# Antibody Fv variants against prebacteriocin from Lactobacillaceae

Prebacteriocin (target): MINHGAVKQLLDQLSQAYGDPEVKQSAAAQKMIFASAQELEKSQDCDLVATKLCKEMVLSYWFHQNNFPKALIVLHHQIKSRAIKYDAMAITSMMLTSWF

Starting Fv, with heavy chain (HC) and light chain (LC) each numbered sequentially: VH: EVKLHQSGAELVNPGASVKISCKAPGYSTSFYYMEWVKQRPGHGLEWIGEILLFSGKTNYNEKFKDKATFTADTSSNTAYMQLSSLTSDDSAVYYCAKSDEFYWGQGTTVTVSS VL: DIELTQSPSSMYASLGERVTITCKASQDIGDELNWFQQKPGKSPKTLIYHASKLMDGVPSRFSGSGSGQDYSLIISSLEFEDMGIYYCLQDYSYPLTFGGGTKLELK

The predicted pose of the binder on its target:
Amino acid sequence: MINHGAVKQLLDQLSQAYGDPEVKQSAAAQKMIFASAQELEKSQDCDLVATKLCKEMVLSYWFHQNNFPKALIVLHHQIKSRAIKYDAMAITSMMLTSWF
Amino acid sequence: EVKLHQSGAELVNPGASVKISCKAPGYSTSFYYMEWVKQRPGHGLEWIGEILLFSGKTNYNEKFKDKATFTADTSSNTAYMQLSSLTSDDSAVYYCAKSDEFYWGQGTTVTVSS
Amino acid sequence: DIELTQSPSSMYASLGERVTITCKASQDIGDELNWFQQKPGKSPKTLIYHASKLMDGVPSRFSGSGSGQDYSLIISSLEFEDMGIYYCLQDYSYPLTFGGGTKLELK
């Protein structure tokens, strides 16, 4: 059974991040959030959307640390519990370590 | 706080239609559902349905799917509900509410003359 | 449809009293429960969402608790402005449904 309240909660969290001034100045951040909203409407799968978005946000943070919007850090905190298969920190660390 | 503004009170004849508007602030994104709720004395609160401003996707309470039609204008953050084939049972206060938290509009009173 | 049963349907309470209003769902609703207040002639005002989260601007004397099927709204110390009707609302499953309301009056 789809928890429709959870879908609406995630949509609201995406909306708050999308409206943030720092995010509005970042085409990459806007695209990431907009695509997440589209996928959420199509799939109605909060855990899948949160997992994908968390992975994208962690990767973006590691490559753009000085210019990473604060609102995306807030969004990541808000949704990370839904990312039940989320192990992006371990995966990202392994990728960066291999590169060095 | 989010402030929703609904269109004004309506006095209408049986069999007519009415269209109620609900406008969210201009700084709001379109990534939300607008909920529609009916309130009558003695009948409590009834959920009519919702529309996703972003795409126009609708979900109707089965009880109201032949009564209510939702539309939206994403560029103005305005949702609309049209009520058709009005009867005295449709006399009520109608609210819009912006999920997820349910920020409520001020209400629109519809009176169907008898 | 998910039925929400509020208790009590009405009550009298004194200023400063702790007030508890309950909402029982006919099934587990995963904390997708909102509490709102409505004063005569006014629109509803949401107090609590997601069972326990306080809306911005709502006094800290209001709190929500519960899980699964059993939820409560608590007013720790009743004030004059807290009179009105309190409703619960579930947004777990379509159609969204409301409790029957609890009318709170001063003694």

All structures were computer models, and the binding effects were predicted from them rather than measured.

## HC Phe31→Tyr / LC Tyr92→Asn

This double mutant was predicted to bind far less avidly than the template (the best design so far, initially the starting Fv). HC Phe31, in CDR-H1, had rested against a largely nonpolar helical patch formed by target Leu11, Ser15, Tyr18, Phe34 and Ala37. LC Tyr92, in CDR-L3, had contacted target Met1 and Asn3 and shared a backbone hydrogen bond with His4. The variant could not be placed reliably, and the two effects could not be separated.

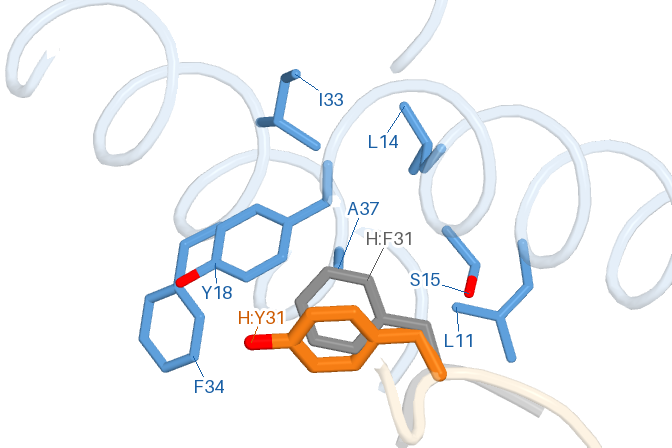
HC Phe31→Tyr near target Leu11, Tyr18 and Phe34, with the old side chain gray, the new one orange and target residues blue. The close-ups each come from a single predicted structure, whose polar contacts are dashed; the discussion ignores those that don't recur across predictions.

## HC Ser99→Phe

Compared with the template, the Fv carrying HC Ser99→Phe showed a predicted loss of affinity. The small CDR-H3 serine had only grazed target Lys8, which formed salt bridges with HC Glu35, HC Glu50 and LC Asp91. A phenyl ring may have crowded this charged cluster, although the variant's placement was too uncertain to confirm it.

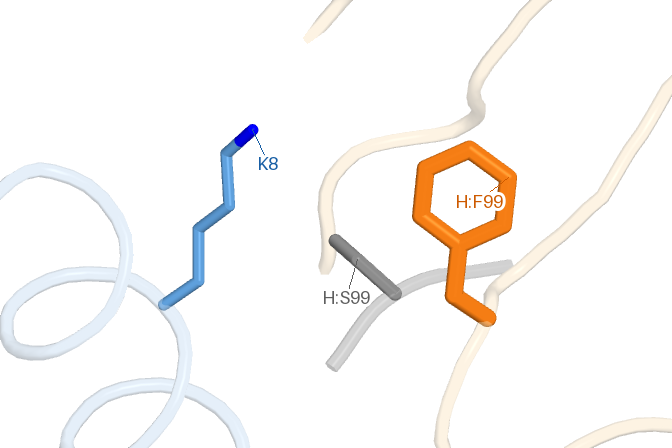
HC Ser99→Phe beside target Lys8, with the variant overlaid on the earlier design's pose.

## HC Phe54→Trp / LC Ser93→Arg

These replacements were expected to leave affinity about intact, and the template was retained. In CDR-H2, HC Trp54 kept the phenylalanine's contacts with target Phe34 and Gln38 but exchanged Ala37 for Glu41. LC Arg93 brushed target Met1 and Ile2 as well as His4, while LC Tyr92 lost its contact with Met1. The larger side chains seemed mostly to redistribute contacts.

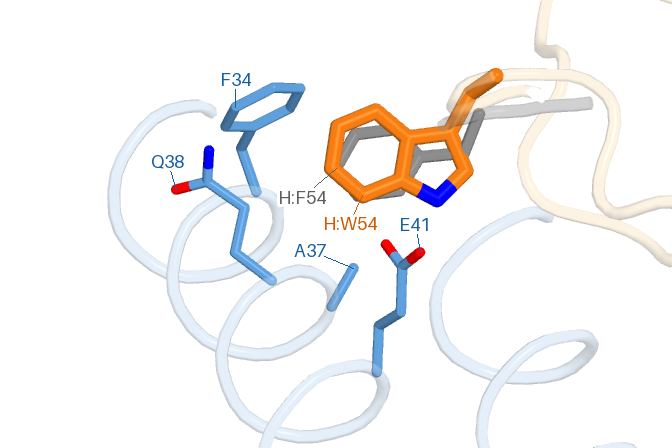
HC Phe54→Trp with target Phe34, Ala37, Gln38 and Glu41.

## HC Phe31→Trp

The HC Trp31 mutant was modelled to bind about as avidly as the template. The indole covered the same patch and also reached target Leu14 and Ile33, but HC Thr29 lost contact with target Tyr18. The site evidently had room for a larger ring without rewarding it.

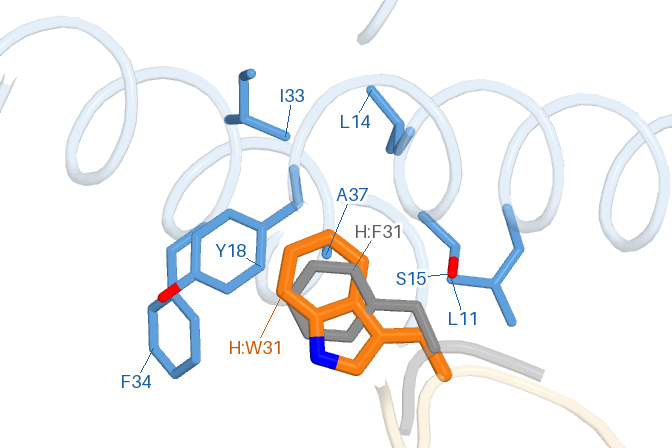
HC Phe31→Trp among target Leu11, Leu14, Tyr18, Ile33 and Phe34.

## HC Phe31→Ser

Relative to the template, HC Phe31→Ser brought a large computed loss of affinity. No dependable binding geometry emerged. A short, polar serine presumably could not cover the nonpolar surface around target Leu11, Tyr18 and Phe34 as the ring had.

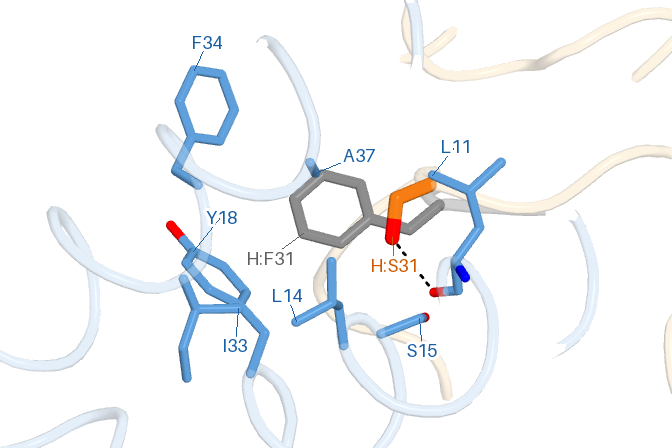
HC Phe31→Ser facing target Leu11, Tyr18, Phe34 and Ala37.

## LC Ser93→Ala

LC Ser93→Ala was expected to leave affinity essentially unchanged. Both side chains made only glancing contact with target His4, suggesting that the hydroxyl contributed little.

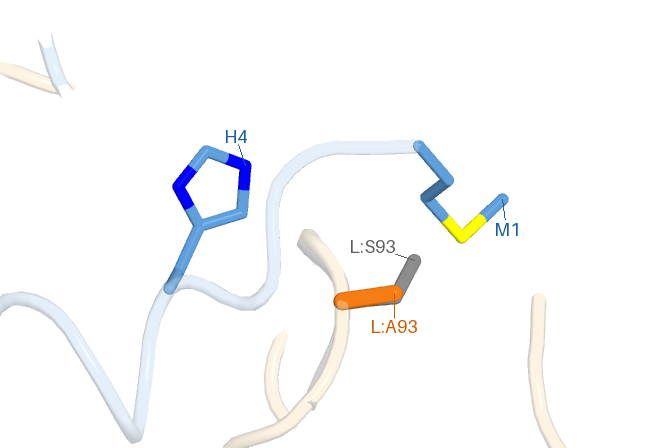
LC Ser93→Ala near target Met1 and His4.

## HC Leu52→Val

The HC Val52 mutant was predicted to bind much as the template did. In CDR-H2, leucine had lain against target Glu41, whereas the shorter valine only skimmed Glu41 and Leu11. HC Phe54 gained a contact with target Leu11, perhaps making up the difference.

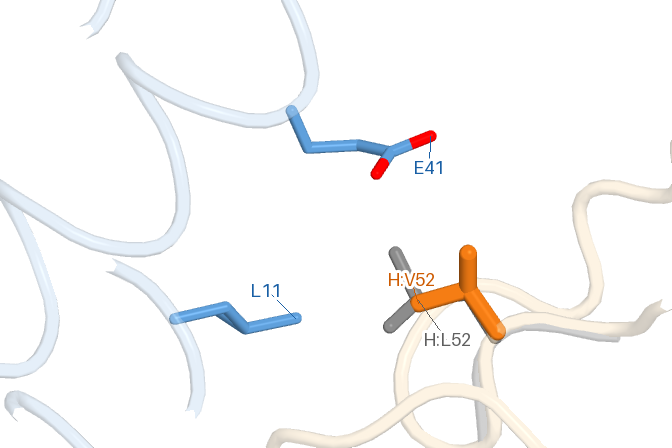
HC Leu52→Val with target Leu11 and Glu41.

## HC Leu52→Phe

Against the template, the Fv carrying HC Leu52→Phe showed a loss of predicted affinity. Its position on the target was uncertain, so no contacts were available to explain why phenylalanine served less well than leucine beside target Glu41.

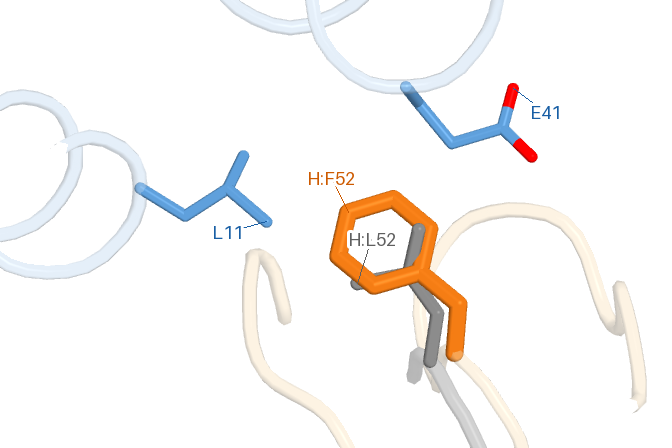
HC Leu52→Phe near target Leu11 and Glu41.

## HC Phe31→Val / LC Tyr92→Ala

This pair was expected to lower affinity, and gave no trustworthy model of the complex. It trimmed side chains at both the target's nonpolar patch and its N-terminus. Lost surface contact was a plausible cause, but could not be assigned to either replacement.

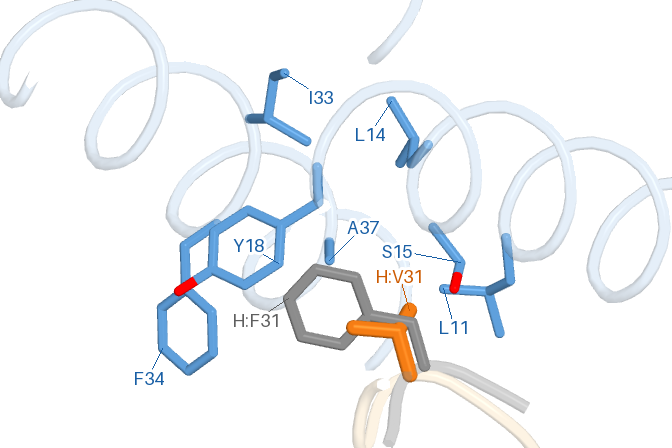
HC Phe31→Val facing target Leu11, Tyr18, Phe34 and Ala37.

## HC Phe31→Ile / HC Asp100→Thr

The double mutant was predicted to bind about as well as the template, which again stayed in place. HC Ile31 contacted the same residues as phenylalanine and added a hydrogen bond from its backbone to target Ser15. In CDR-H3, HC Thr100 kept the aspartate's contact with target Lys8 but not Gln9, and LC Glu32 lost contact with target Asn3. An aromatic ring thus appeared dispensable at HC position 31, although the individual effects may have offset each other.

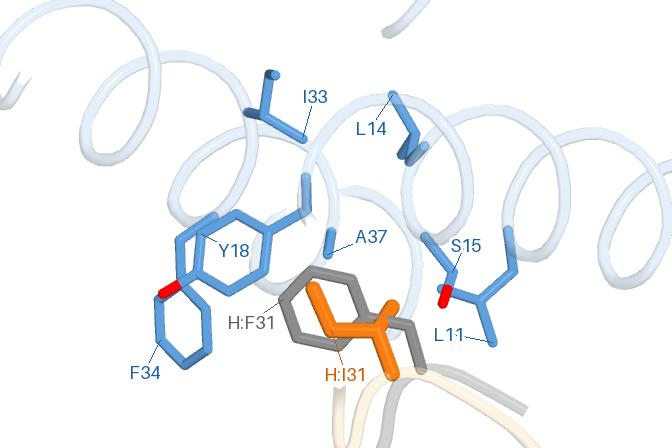
HC Phe31→Ile with target Leu11, Ser15, Tyr18, Phe34 and Ala37.

## HC Leu52→Tyr

Compared with the template, the HC Tyr52 variant showed no appreciable change in predicted affinity. Tyrosine kept the contact with target Glu41 and added one with Leu11. Bulk alone therefore seemed unlikely to explain the phenylalanine result, and the contacts left the difference between the two rings unresolved.

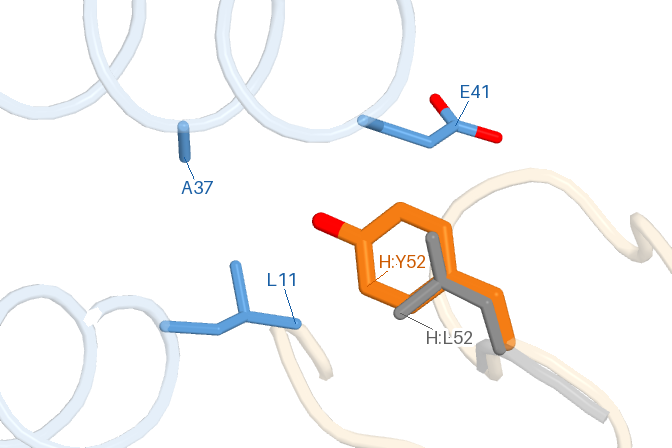
HC Leu52→Tyr with target Leu11, Ala37 and Glu41.

## HC Asp100→Pro / LC Asp91→Thr

Together these replacements were expected to raise affinity, and the variant became the new template. HC Pro100 lay against target Lys8 and Asp12, where aspartate had met Lys8 and Gln9. In CDR-L3, LC Thr91 kept the backbone hydrogen bond with target Gly5 but gave up the contact and salt bridge with Lys8. LC His50 also lost contact with target Gln9.

Removing two carboxylates may have eased repulsion near target Asp12 and among the acids around Lys8, and proline may have stiffened CDR-H3. Neither replacement was tested alone, so the credit belonged to the pair.

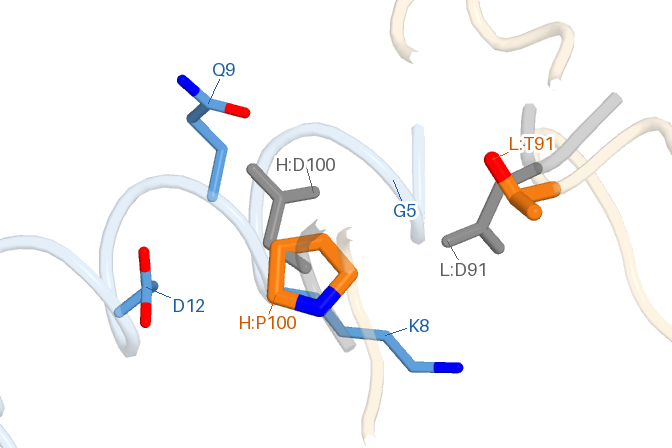
HC Asp100→Pro / LC Asp91→Thr with target Gly5, Lys8, Gln9 and Asp12.

## HC Lys57→Arg

The HC Arg57 mutant was modelled to bind about as avidly as the new template and was not adopted. In CDR-H2, arginine kept the lysine's contact with target Glu41, hydrogen-bonded to that residue's backbone and reached Gln44. These additions apparently counted for little, perhaps because water competes well for exposed polar groups.

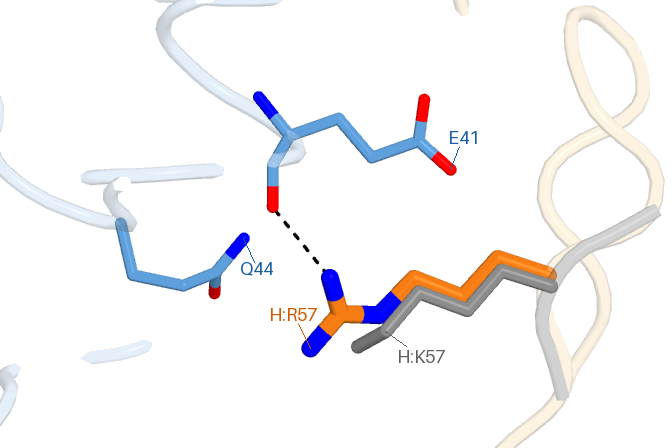
HC Lys57→Arg with target Glu41 and Gln44.

## HC Leu52→Asp / LC Glu32→Gly

Relative to the template, this variant showed a large predicted loss of affinity. HC Asp52 put a negative charge close to target Glu41. In CDR-L1, LC Gly32 merely grazed target Gln9, losing the glutamate's contacts with Asn3 and Gly5 and its hydrogen bond to the Ala6 backbone.

The Fv also shifted on the target. HC Tyr27 and Thr29 lost hydrogen bonds to target Ser15, and HC Thr29 left Tyr18. New interactions, including a hydrogen bond from HC Tyr33 to target Glu41, evidently did not compensate. Charge repulsion and the lost LC contacts could both have contributed.

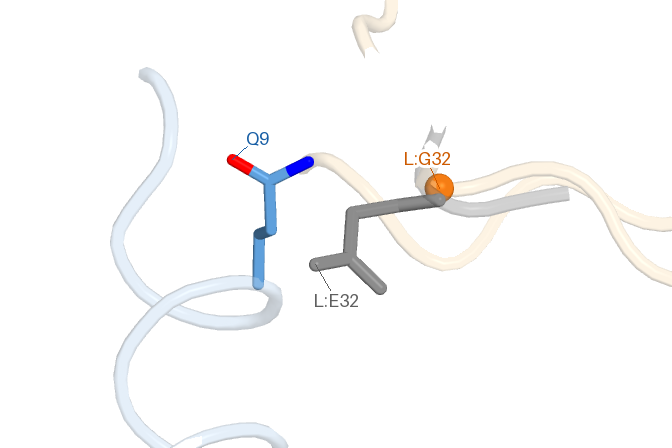
LC Glu32→Gly near target Gln9, with the old binder overlaid on the new pose.

## HC Leu52→Arg

HC Leu52→Arg was expected to lower affinity sharply. A positive charge might seem to complement target Glu41, but the variant settled into no credible binding mode. A long, charged side chain may have been hard to accommodate so close to nonpolar target Leu11.

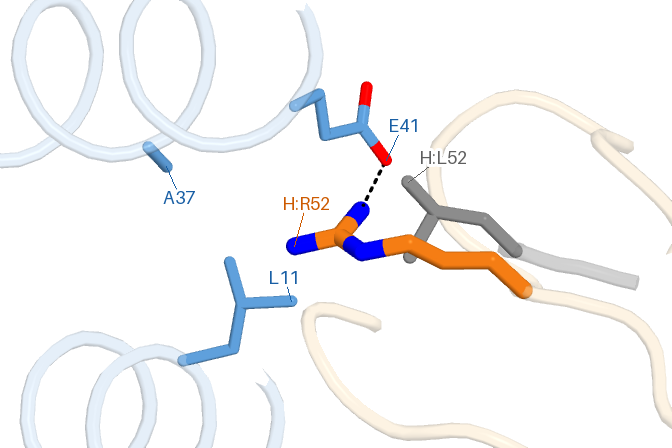
HC Leu52→Arg near target Leu11, Ala37 and Glu41.

## HC Phe31→Leu

The HC Leu31 mutant was predicted to bind far more avidly than the template and replaced it. Leucine met the same target residues as phenylalanine (Leu11, Ser15, Tyr18, Phe34 and Ala37), so the contacts alone did not explain the gain. Its flexible, branched shape may have fitted the helical surface more closely. The other replacements at this position had been made on the starting Fv, which limited direct comparison.

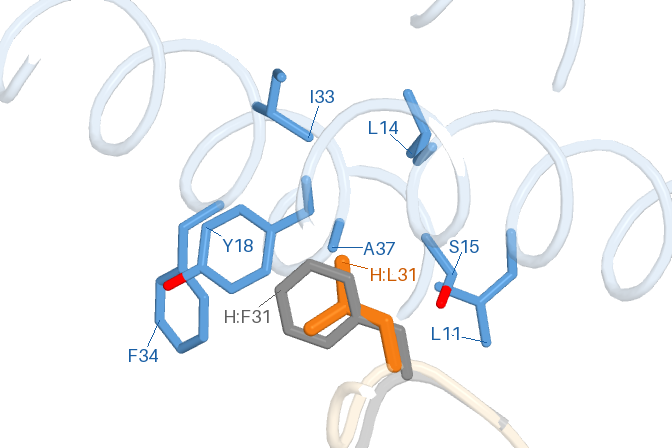
HC Phe31→Leu with target Leu11, Ser15, Tyr18, Phe34 and Ala37.

## HC Lys57→Arg

Against the template now containing HC Leu31, HC Lys57→Arg again produced no clear change in predicted affinity, and lysine was kept. Arginine contacted target Glu41 and hydrogen-bonded to its backbone as before, this time without the Gln44 contact.

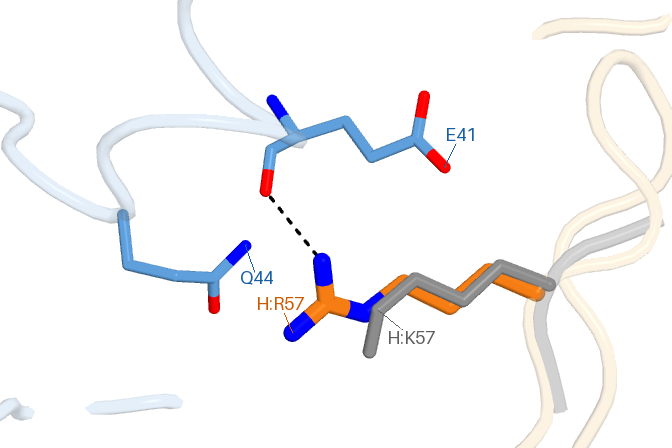
HC Lys57→Arg beside target Glu41 and Gln44.

## Overall best design

The best design carried HC Phe31→Leu / HC Asp100→Pro / LC Asp91→Thr. Its interface was modelled with confidence, and it was predicted to bind far better than the starting Fv.

Final sequence: VH: EVKLHQSGAELVNPGASVKISCKAPGYSTSLYYMEWVKQRPGHGLEWIGEILLFSGKTNYNEKFKDKATFTADTSSNTAYMQLSSLTSDDSAVYYCAKSPEFYWGQGTTVTVSS VL: DIELTQSPSSMYASLGERVTITCKASQDIGDELNWFQQKPGKSPKTLIYHASKLMDGVPSRFSGSGSGQDYSLIISSLEFEDMGIYYCLQTYSYPLTFGGGTKLELK

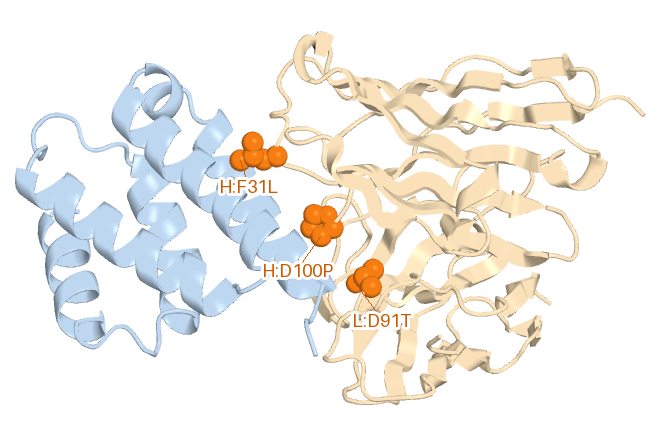
The final complex, with the target pale blue, the binder pale orange and side chains that differ from the start shown as orange spheres.

## What the target wants from a binder

The predictions favored a sizeable hydrophobic side chain at HC position 31, best of all leucine, against target Leu11, Tyr18, Phe34 and Ala37. Beside it, HC Thr29 hydrogen-bonded to target Ser15, and aromatic HC Phe54 covered target Phe34, Ala37 and Gln38.

Around target Lys8, the favored design kept HC Tyr33 and the salt bridges from HC Glu35 and Glu50, with the uncharged pair HC Pro100 / LC Thr91 in place of two aspartates. HC Glu101 remained close to like-charged target Asp12, an untested possible liability.

Near target Glu41, the models accepted leucine, valine or tyrosine at HC position 52 and either lysine or arginine at HC position 57, while HC Ser55 supplied a hydrogen bond. LC Glu32, Thr91, Tyr92 and Tyr94 held the target's N-terminal segment, partly through its backbone.

The predictions disfavored serine at HC position 31, phenylalanine at HC positions 52 and 99, and arginine at HC position 52. They also argued against HC Asp52 and against shrinking LC Glu32 or Tyr92, although those changes were tested only in pairs. Touching more target residues did not by itself improve predicted affinity.